# Reading a Binder Interface, Change by Change

Target, nuclear transport factor 2 family protein from Sphingomonadales: MGRQETALMVLGEIKTGAIDPARFEPDGIWWSNAGFSLSIAEFNGLLGLLHEQTEAGIAVTPGRVLEVDDTVVIEATSHAMLRNGTRYDNRYAFLFRFEDEVLSEVREYSDTAHVFQTFDLQT

Starting design, a 66-residue minibinder: SMTITQKLEAAIALAKMMISYYMQQLEENGGDDEDDEDIEKIIKKLRMLLAALKELLKEVEEEEEN

This is the structural model for those sequences.
């Protein structure tokens, strides 16, 4: 499976509430422009918490896909309807960095304030 | 339904996010000492919580291996 196909599969798995950790190196990282880095297990924990608040998951729609050297860049949008009746719509640039055919890092650039304003993130 | 391990991973992720949020508030305040002191106390408590959650996760994972 090629790098672009792997990156697109990861984005498609977001709707299910968890991405497949086997696509990543054991120490793979998901970074947010909000200024934090998560292991893939931590990312799936957070994603699961968000997913439970949605009616049908967060649907990510990829746009432009570019590949340079070891990196795939995907522009995307997302949409979800939350169980409380509000809408979540976001815009992204994702940078997928590979070591050979395995993901080492995803860098997510998004509207991070929108996540805090839409989802219930109180512990 | 989430397992205890998945809940701990989610809590760890949330703690990291909240620390980042409050660190950004310190940057935006630009030296307002009164508010900065309160925010610094919150960050300190969140870092202690983060460390405790990571330790608990290790203990849970060790019990699952046995």
């Amino acid at each position: 499976m090629g790098r672009q196909e792997t990156a697109l599969m990861v984005l498609g798995e977001i709707k299910t509430g968890a991405i497949d950790p086997a696509r990543f190196e054991p120490d793979g990282i998901w970074w947010s422009n909000a200024g934090f880095s998560l292991s893939i297990a931590e990312f799936n924990g957070l994603l699961g918490l968000l997913h439970e608040q949605t009616e049908a998951g967060i649907a990510v729609t990829p746009g432009r896909v570019l590949e340079v050297d070891d990196t795939v860049v995907i522009e995307a949008t997302s949409h979800a309807m939350l169980r409380n009746g509000t809408r979540y719509d976001n815009r992204y640039a994702f940078l997928f960095r590979f070591e050979d055919e395995v993901l080492s890092e995803v860098r997510e650039y998004s509207d991070t304030a929108h996540v805090f304003q839409t989802f219930d993130l109180q512990t | 339904s989430m397992t205890i391990t998945q809940k701990l991973e989610a809590a760890i992720a949330l703690a990291k996010m909240m620390i980042s949020y409050y660190m950004q508030q310190l940057e935006e305040n630009g030296g307002d000492d009164e508010d900065d002191e309160d925010i610094e106390k919150i960050i300190k408590k969140l870092r202690m919580l983060l460390a405790a959650l990571k330790e608990l996760l290790k203990e849970v994972e060790e019990e699952e291996e046995n």

Every structure and every outcome here comes from computation; nothing was measured in a laboratory.

## M2F/A10T/L14M/M17Q

In a hypothetical where the best design so far, here the starting design, acquires M2F/A10T/L14M/M17Q, which direction would predicted binding move?

Prediction: Downward, most likely, and by a wide margin. The starting design remains the best.

Binder M2, in the loop before helix 1, touches target E52. On helix 1, A10 meets target G45, L14 meets L49, L121 and T123, and M17 sits against F36, L46 and F116. The mutant has no reliable modelled placement, so its new contacts can't be read. One inference is that polar Q17 suits that mostly nonpolar patch poorly, but four changes came together.

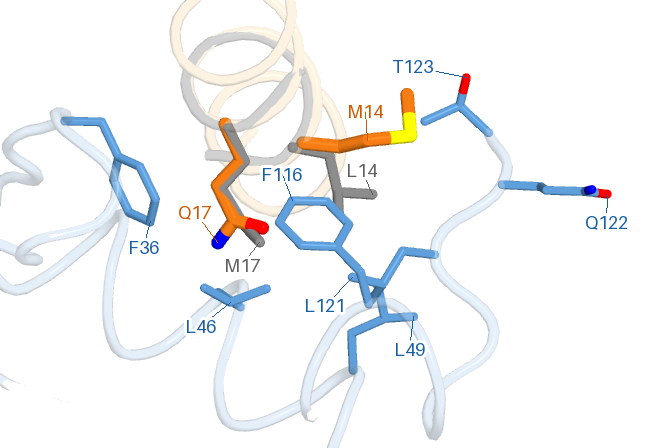
Binder changes M17Q and L14M, laid onto the earlier design's pose, near target F36, L46, L49, F116 and L121; the old side chains are gray, the new ones orange and the target's residues blue. These views use one predicted model apiece and draw its polar contacts as dashes; the text follows the consensus of the predictions, so the two can differ.

## E9R/K16R

Could you say whether E9R/K16R is a favourable change for binding the target?

Prediction: No, strongly unfavourable. The starting design stays in place.

Both residues are on helix 1. Binder E9 lies against target A41 and E42, with its negative charge close to E42's. Binder K16 forms a salt bridge with E42, touches L38, and its side chain hydrogen-bonds to the backbone of S37. The mutant's pose is too uncertain to show what replaces these contacts. R16 keeps the positive charge, so charge alone doesn't explain the result.

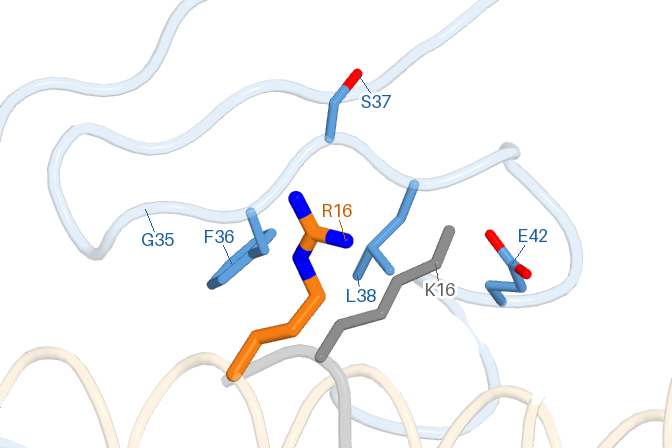
Binder change K16R near target F36, S37, L38 and E42.

## E9D/L14M

Is the E9D/L14M mutant better, worse, or the same as the best design so far for predicted binding?

Prediction: About the same. Neither change is carried forward.

On helix 1, D9 still touches target A41 but no longer E42. M14 keeps L49 and L121 and loses T123. Away from the changes, binder M2 loses its contact with target E52. Both replacements preserve the character of the original, acidic for acidic and nonpolar for nonpolar, which may be why little shifts.

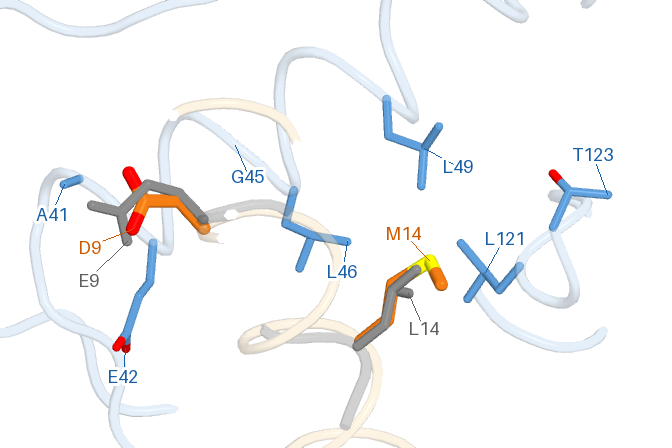
Binder changes L14M and E9D near target A41, E42, L49, L121 and T123.

## A11Q/M18N

Does A11Q/M18N make this a weaker predicted binder of the target?

Prediction: No, a stronger one. Both changes are carried forward.

Both positions are on helix 1, and neither A11 nor M18 has a steady target contact. Q11 doesn't gain one. N18 does: its side chain hydrogen-bonds to the backbone of target L121. That new polar contact is a plausible source of the gain, though the two changes were not separated.

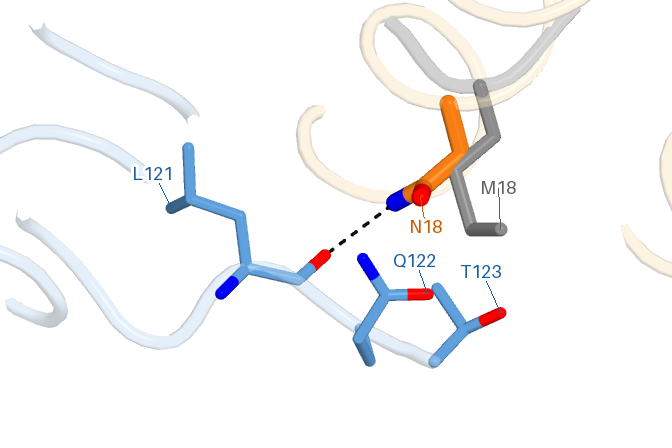
Binder change M18N near target L121, Q122 and T123.

## A13L/A15T

Choose one label for the expected effect of A13L/A15T: beneficial, detrimental, or neutral.

Prediction: Detrimental, and strongly so. The A11Q/M18N design remains the best.

On helix 1, binder A13 rests against target L38 and E42, while A15 only grazes T123. The mutant yields no dependable pose, so its contacts are unknown. Leucine is much larger than alanine, and crowding at position 13 is a reasonable inference, but A15T could also contribute.

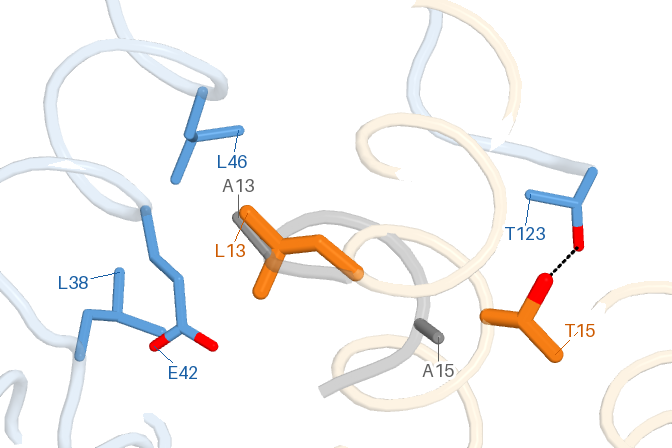
Binder changes A13L and A15T near target L38, E42, L46 and T123.

## L14I/M48K

Would you expect L14I/M48K to loosen this binder's hold on the target?

Prediction: No, the hold is roughly unchanged. Neither change is kept.

On helix 1, I14 retains the contacts with target L49 and L121 but loses T123. On helix 2, neither M48 nor K48 has a steady target contact. Isoleucine is nonpolar and similar in size to leucine, which fits a flat result.

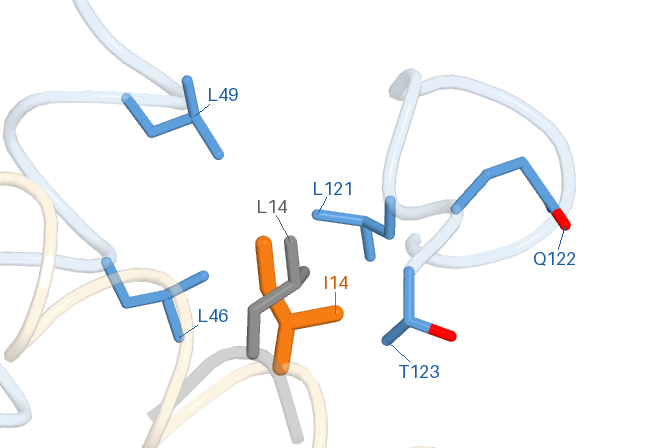
Binder change L14I near target L46, L49, L121, Q122 and T123.

## I12A/A13E/L14I/L46N

In a hypothetical where the best design so far acquires I12A/A13E/L14I/L46N, which direction would predicted binding move?

Prediction: Downward, most likely, and by a wide margin. The best design is unchanged.

On helix 1, binder I12 touches target E42, A13 touches L38 and E42, and L14 reaches L49, L121 and T123. On helix 2, binder L46 lightly meets target T123. No trustworthy arrangement emerges for the mutant. E13 would put a negative charge where alanine sat beside target E42, so repulsion is a likely contributor, but its share can't be isolated.

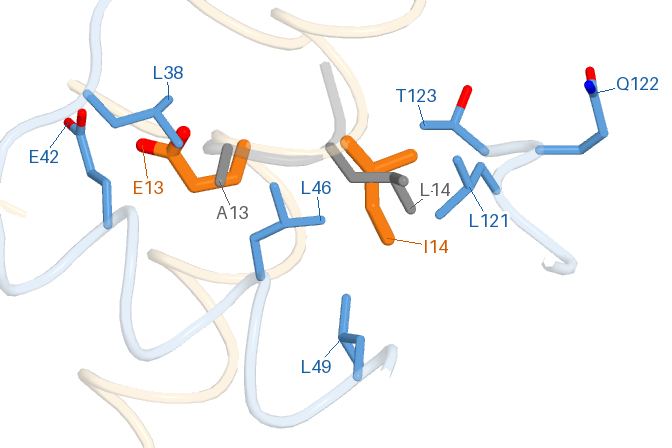
Binder changes L14I and A13E, laid onto the earlier design's pose, near target L38, E42, L49, L121 and T123.

## I12L/S20Q

Could you say whether I12L/S20Q is a favourable change for binding the target?

Prediction: No, unfavourable. The best design so far stands.

On helix 1, L12 keeps I12's contact with target E42. S20 touches G35 and F36, and its side chain hydrogen-bonds to the backbone of G35. Q20 keeps the touching contacts but loses that bond. Glutamine is also bulkier than serine, and may suit this spot less well; the mutant doesn't show how much I12L matters.

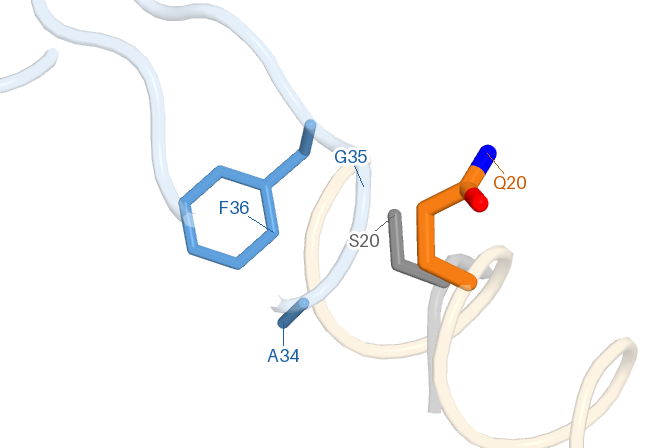
Binder change S20Q near target A34, G35 and F36.

## A13Y/S20I

Is the A13Y/S20I mutant better, worse, or the same as the best design so far for predicted binding?

Prediction: Far worse. Neither change is carried forward.

Binder A13 sits by target L38 and E42; farther along helix 1, S20 sits by G35 and F36 and hydrogen-bonds through its side chain to the backbone of G35. The model can't place the mutant with confidence. Both replacements are much larger than the residues they replace, so crowding is the simplest inference, without showing which one matters more.

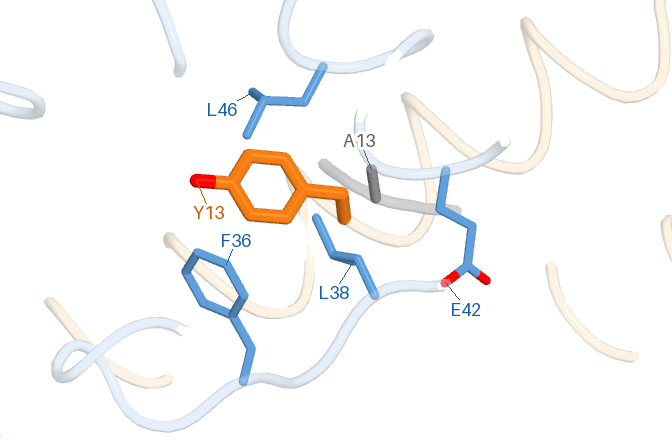
Binder change A13Y near target F36, L38, E42 and L46.

## A10F/M17Q/S20A/Y21H

Does A10F/M17Q/S20A/Y21H make this a weaker predicted binder of the target?

Prediction: Yes, much weaker. The best design is still the one with A11Q/M18N.

All four positions are on helix 1. Binder A10 touches target G45 and L49; M17 touches F36, L46 and F116; S20 touches G35 and F36 and hydrogen-bonds to G35's backbone; Y21 touches F116. The mutant's own contacts can't be read reliably. As before, a polar Q17 among nonpolar neighbours is a plausible problem, but not an isolated one.

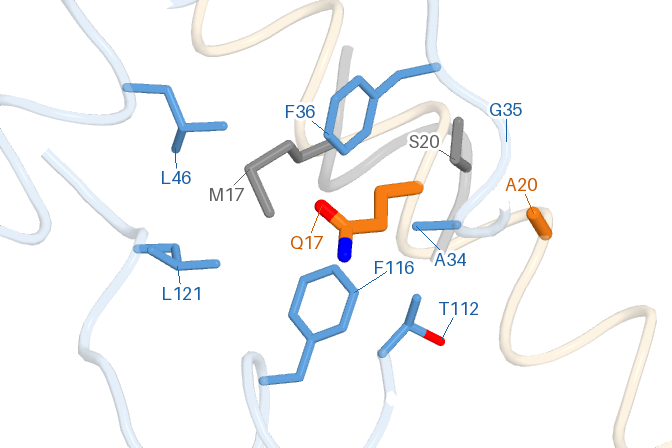
Binder changes M17Q and S20A near target G35, F36, L46, F116 and L121.

## Y21K/E65A

Choose one label for the expected effect of Y21K/E65A: beneficial, detrimental, or neutral.

Prediction: Beneficial. Both changes join A11Q/M18N in the new best design.

On helix 1, K21 still touches target F116, as Y21 did. On helix 2, position 65 has no steady target contact before or after. The listed contacts therefore don't explain the gain, and the mutant doesn't show which change is responsible.

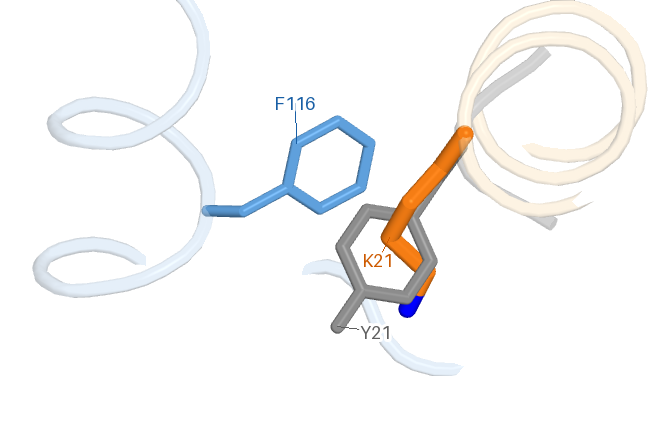
Binder change Y21K near target F116.

## E9I/A13G/L14F/K21I

Would you expect E9I/A13G/L14F/K21I to loosen this binder's hold on the target?

Prediction: Yes, it loosens greatly. None of these changes is kept.

All four are on helix 1, and many contacts survive. I9 still meets target A41 and E42, I21 still meets F116, and F14 keeps L49 and L121 while adding Q122 and T123. Binder M17 gains L121, and the side chain of Q24 gains a hydrogen bond to the backbone of A34. Only G13 clearly loses ground, with a lighter touch on L38 and E42. That seems too little to explain so large a drop, so the cause stays open.

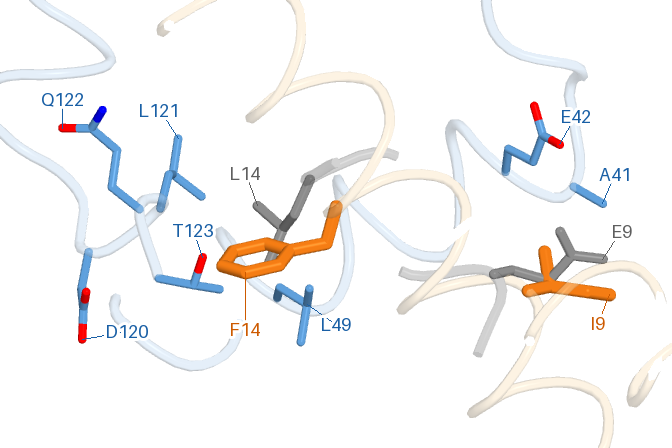
Binder changes L14F and E9I near target A41, E42, L49, L121, Q122 and T123.

## K7R/E9N/A10G/S20A

In a hypothetical where the best design so far acquires K7R/E9N/A10G/S20A, which direction would predicted binding move?

Prediction: Upward, most likely. All four changes are carried forward.

On helix 1, R7 forms a salt bridge with target E52 that K7 lacked. N9 keeps A41 and E42 without placing a negative charge near E42. G10 touches the target more lightly than A10 did. A20 loses the side-chain hydrogen bond to G35 but still meets G35 and F36. Elsewhere, binder M2 gains target G48 and L49, and A13 gains L46. Better charge matching at positions 7 and 9 is a fair inference, not a separated effect.

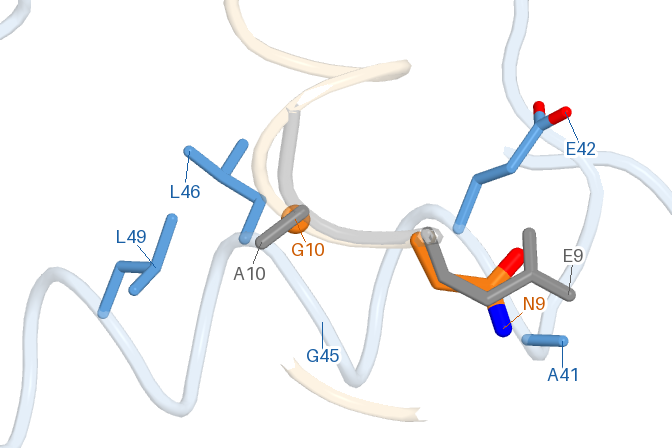
Binder changes E9N and A10G near target A41, E42, G45, L46 and L49.

## Q6N/L14E/K16N/L49K

Could you say whether Q6N/L14E/K16N/L49K is a favourable change for binding the target?

Prediction: No, strongly unfavourable. The best design so far is retained.

On helix 1, E14 loses target L46 and L49; it keeps L121, meets Q122 and T123, and hydrogen-bonds through its side chain to Q122's backbone. N16 loses K16's salt bridge with E42 and its hydrogen bond to S37, leaving faint contact with F36 and L38. Position 6 and, on helix 2, position 49 make only slight contact before and after. The lost nonpolar and charged contacts probably outweigh E14's new bond.

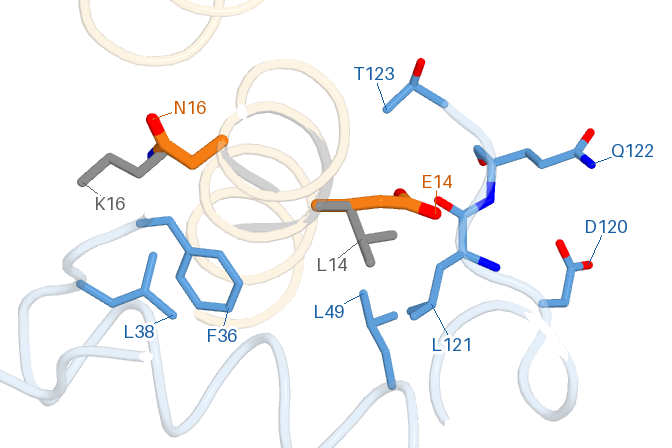
Binder changes L14E and K16N near target F36, L38, L49, L121, Q122 and T123.

## K16L/M17E

Is the K16L/M17E mutant better, worse, or the same as the best design so far for predicted binding?

Prediction: Far worse. Neither change is kept.

These helix 1 neighbours do different jobs. Binder K16 pairs with target E42, touches L38 and hydrogen-bonds to S37's backbone; M17 lies against F36, L46 and F116. The mutant gives no pose worth interpreting. Still, leucine can't form a salt bridge, and E17 brings a charge to a nonpolar patch, so either change could plausibly hurt.

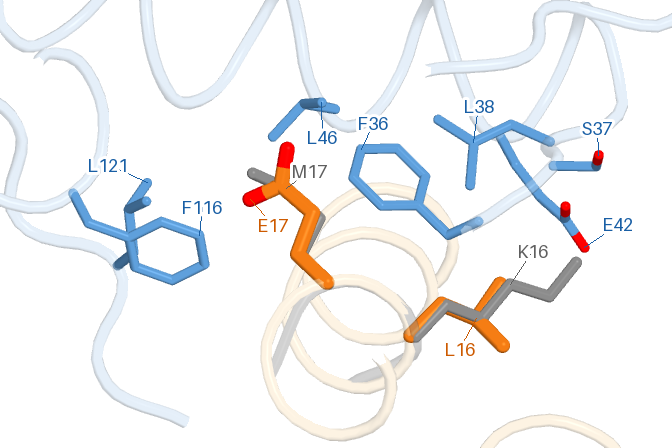
Binder changes M17E and K16L, laid onto the earlier design's pose, near target F36, S37, L38, E42, L46 and F116.

## Q6N/L46F

Does Q6N/L46F make this a weaker predicted binder of the target?

Prediction: No, binding is roughly unchanged. Neither change is adopted.

On helix 1, N6 makes the same slight contact with target G45 as Q6. On helix 2, F46 still meets T123, and binder L14 gains T123 as well. One nonpolar side chain replaces another at position 46, consistent with a flat result.

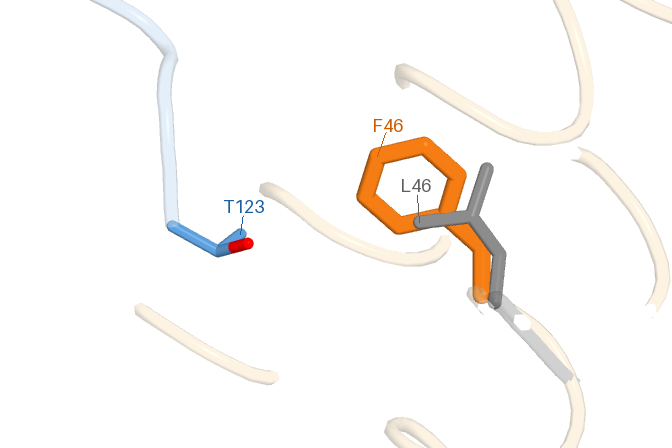
Binder change L46F near target T123.

## The Best Design Overall

The best design is the one that carries A11Q/M18N, Y21K/E65A and K7R/E9N/A10G/S20A. It is predicted to bind far better than the start, and its modelled interface is confident.

Final design: SMTITQRLNGQIALAKMNIAKYMQQLEENGGDDEDDEDIEKIIKKLRMLLAALKELLKEVEEEEAN

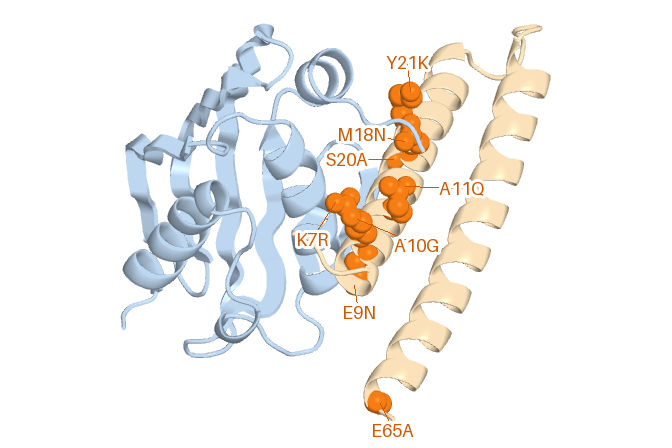
The whole final complex, with the target pale blue, the binder pale orange and the side chains that differ from the start as orange spheres.

## What This Target Wants from a Binder

The predictions favor a helix 1 that matches each part of the target's surface in turn. Because every mutant combined changes, these lessons are tendencies rather than proofs.

Around target E42 and E52, they favor positive or neutral side chains. K16 is the clearest position to keep: arginine, asparagine and leucine there all appear in far worse mutants. R7 adds a salt bridge with E52, and N9 avoids E9's like charge near E42. Position 9 isn't simply a matter of charge, though, since E9D was in a flat mutant and E9R and E9I were in far worse ones.

Against target F36, L46 and F116, they favor nonpolar M17; glutamine and glutamate both accompany large losses. At position 14, a medium-sized nonpolar side chain looks suitable: methionine and isoleucine each appear in a flat mutant, though also in a far worse one. Phenylalanine and glutamate appear only in far worse ones.

Small residues seem to belong where the helix runs close to the target. A13 is best left alone, since leucine, glutamate, tyrosine and glycine all came with large losses. G10 and A20 are part of the best design, whereas larger replacements at those positions came with losses. N18 offers a useful hydrogen bond to the backbone of L121.

What to avoid, then, is bulk at positions 10, 13 and 20, polar or charged groups at 17, and the loss of K16. The benefit that came with Y21K/E65A remains unexplained, so it is a result to note rather than a rule to copy.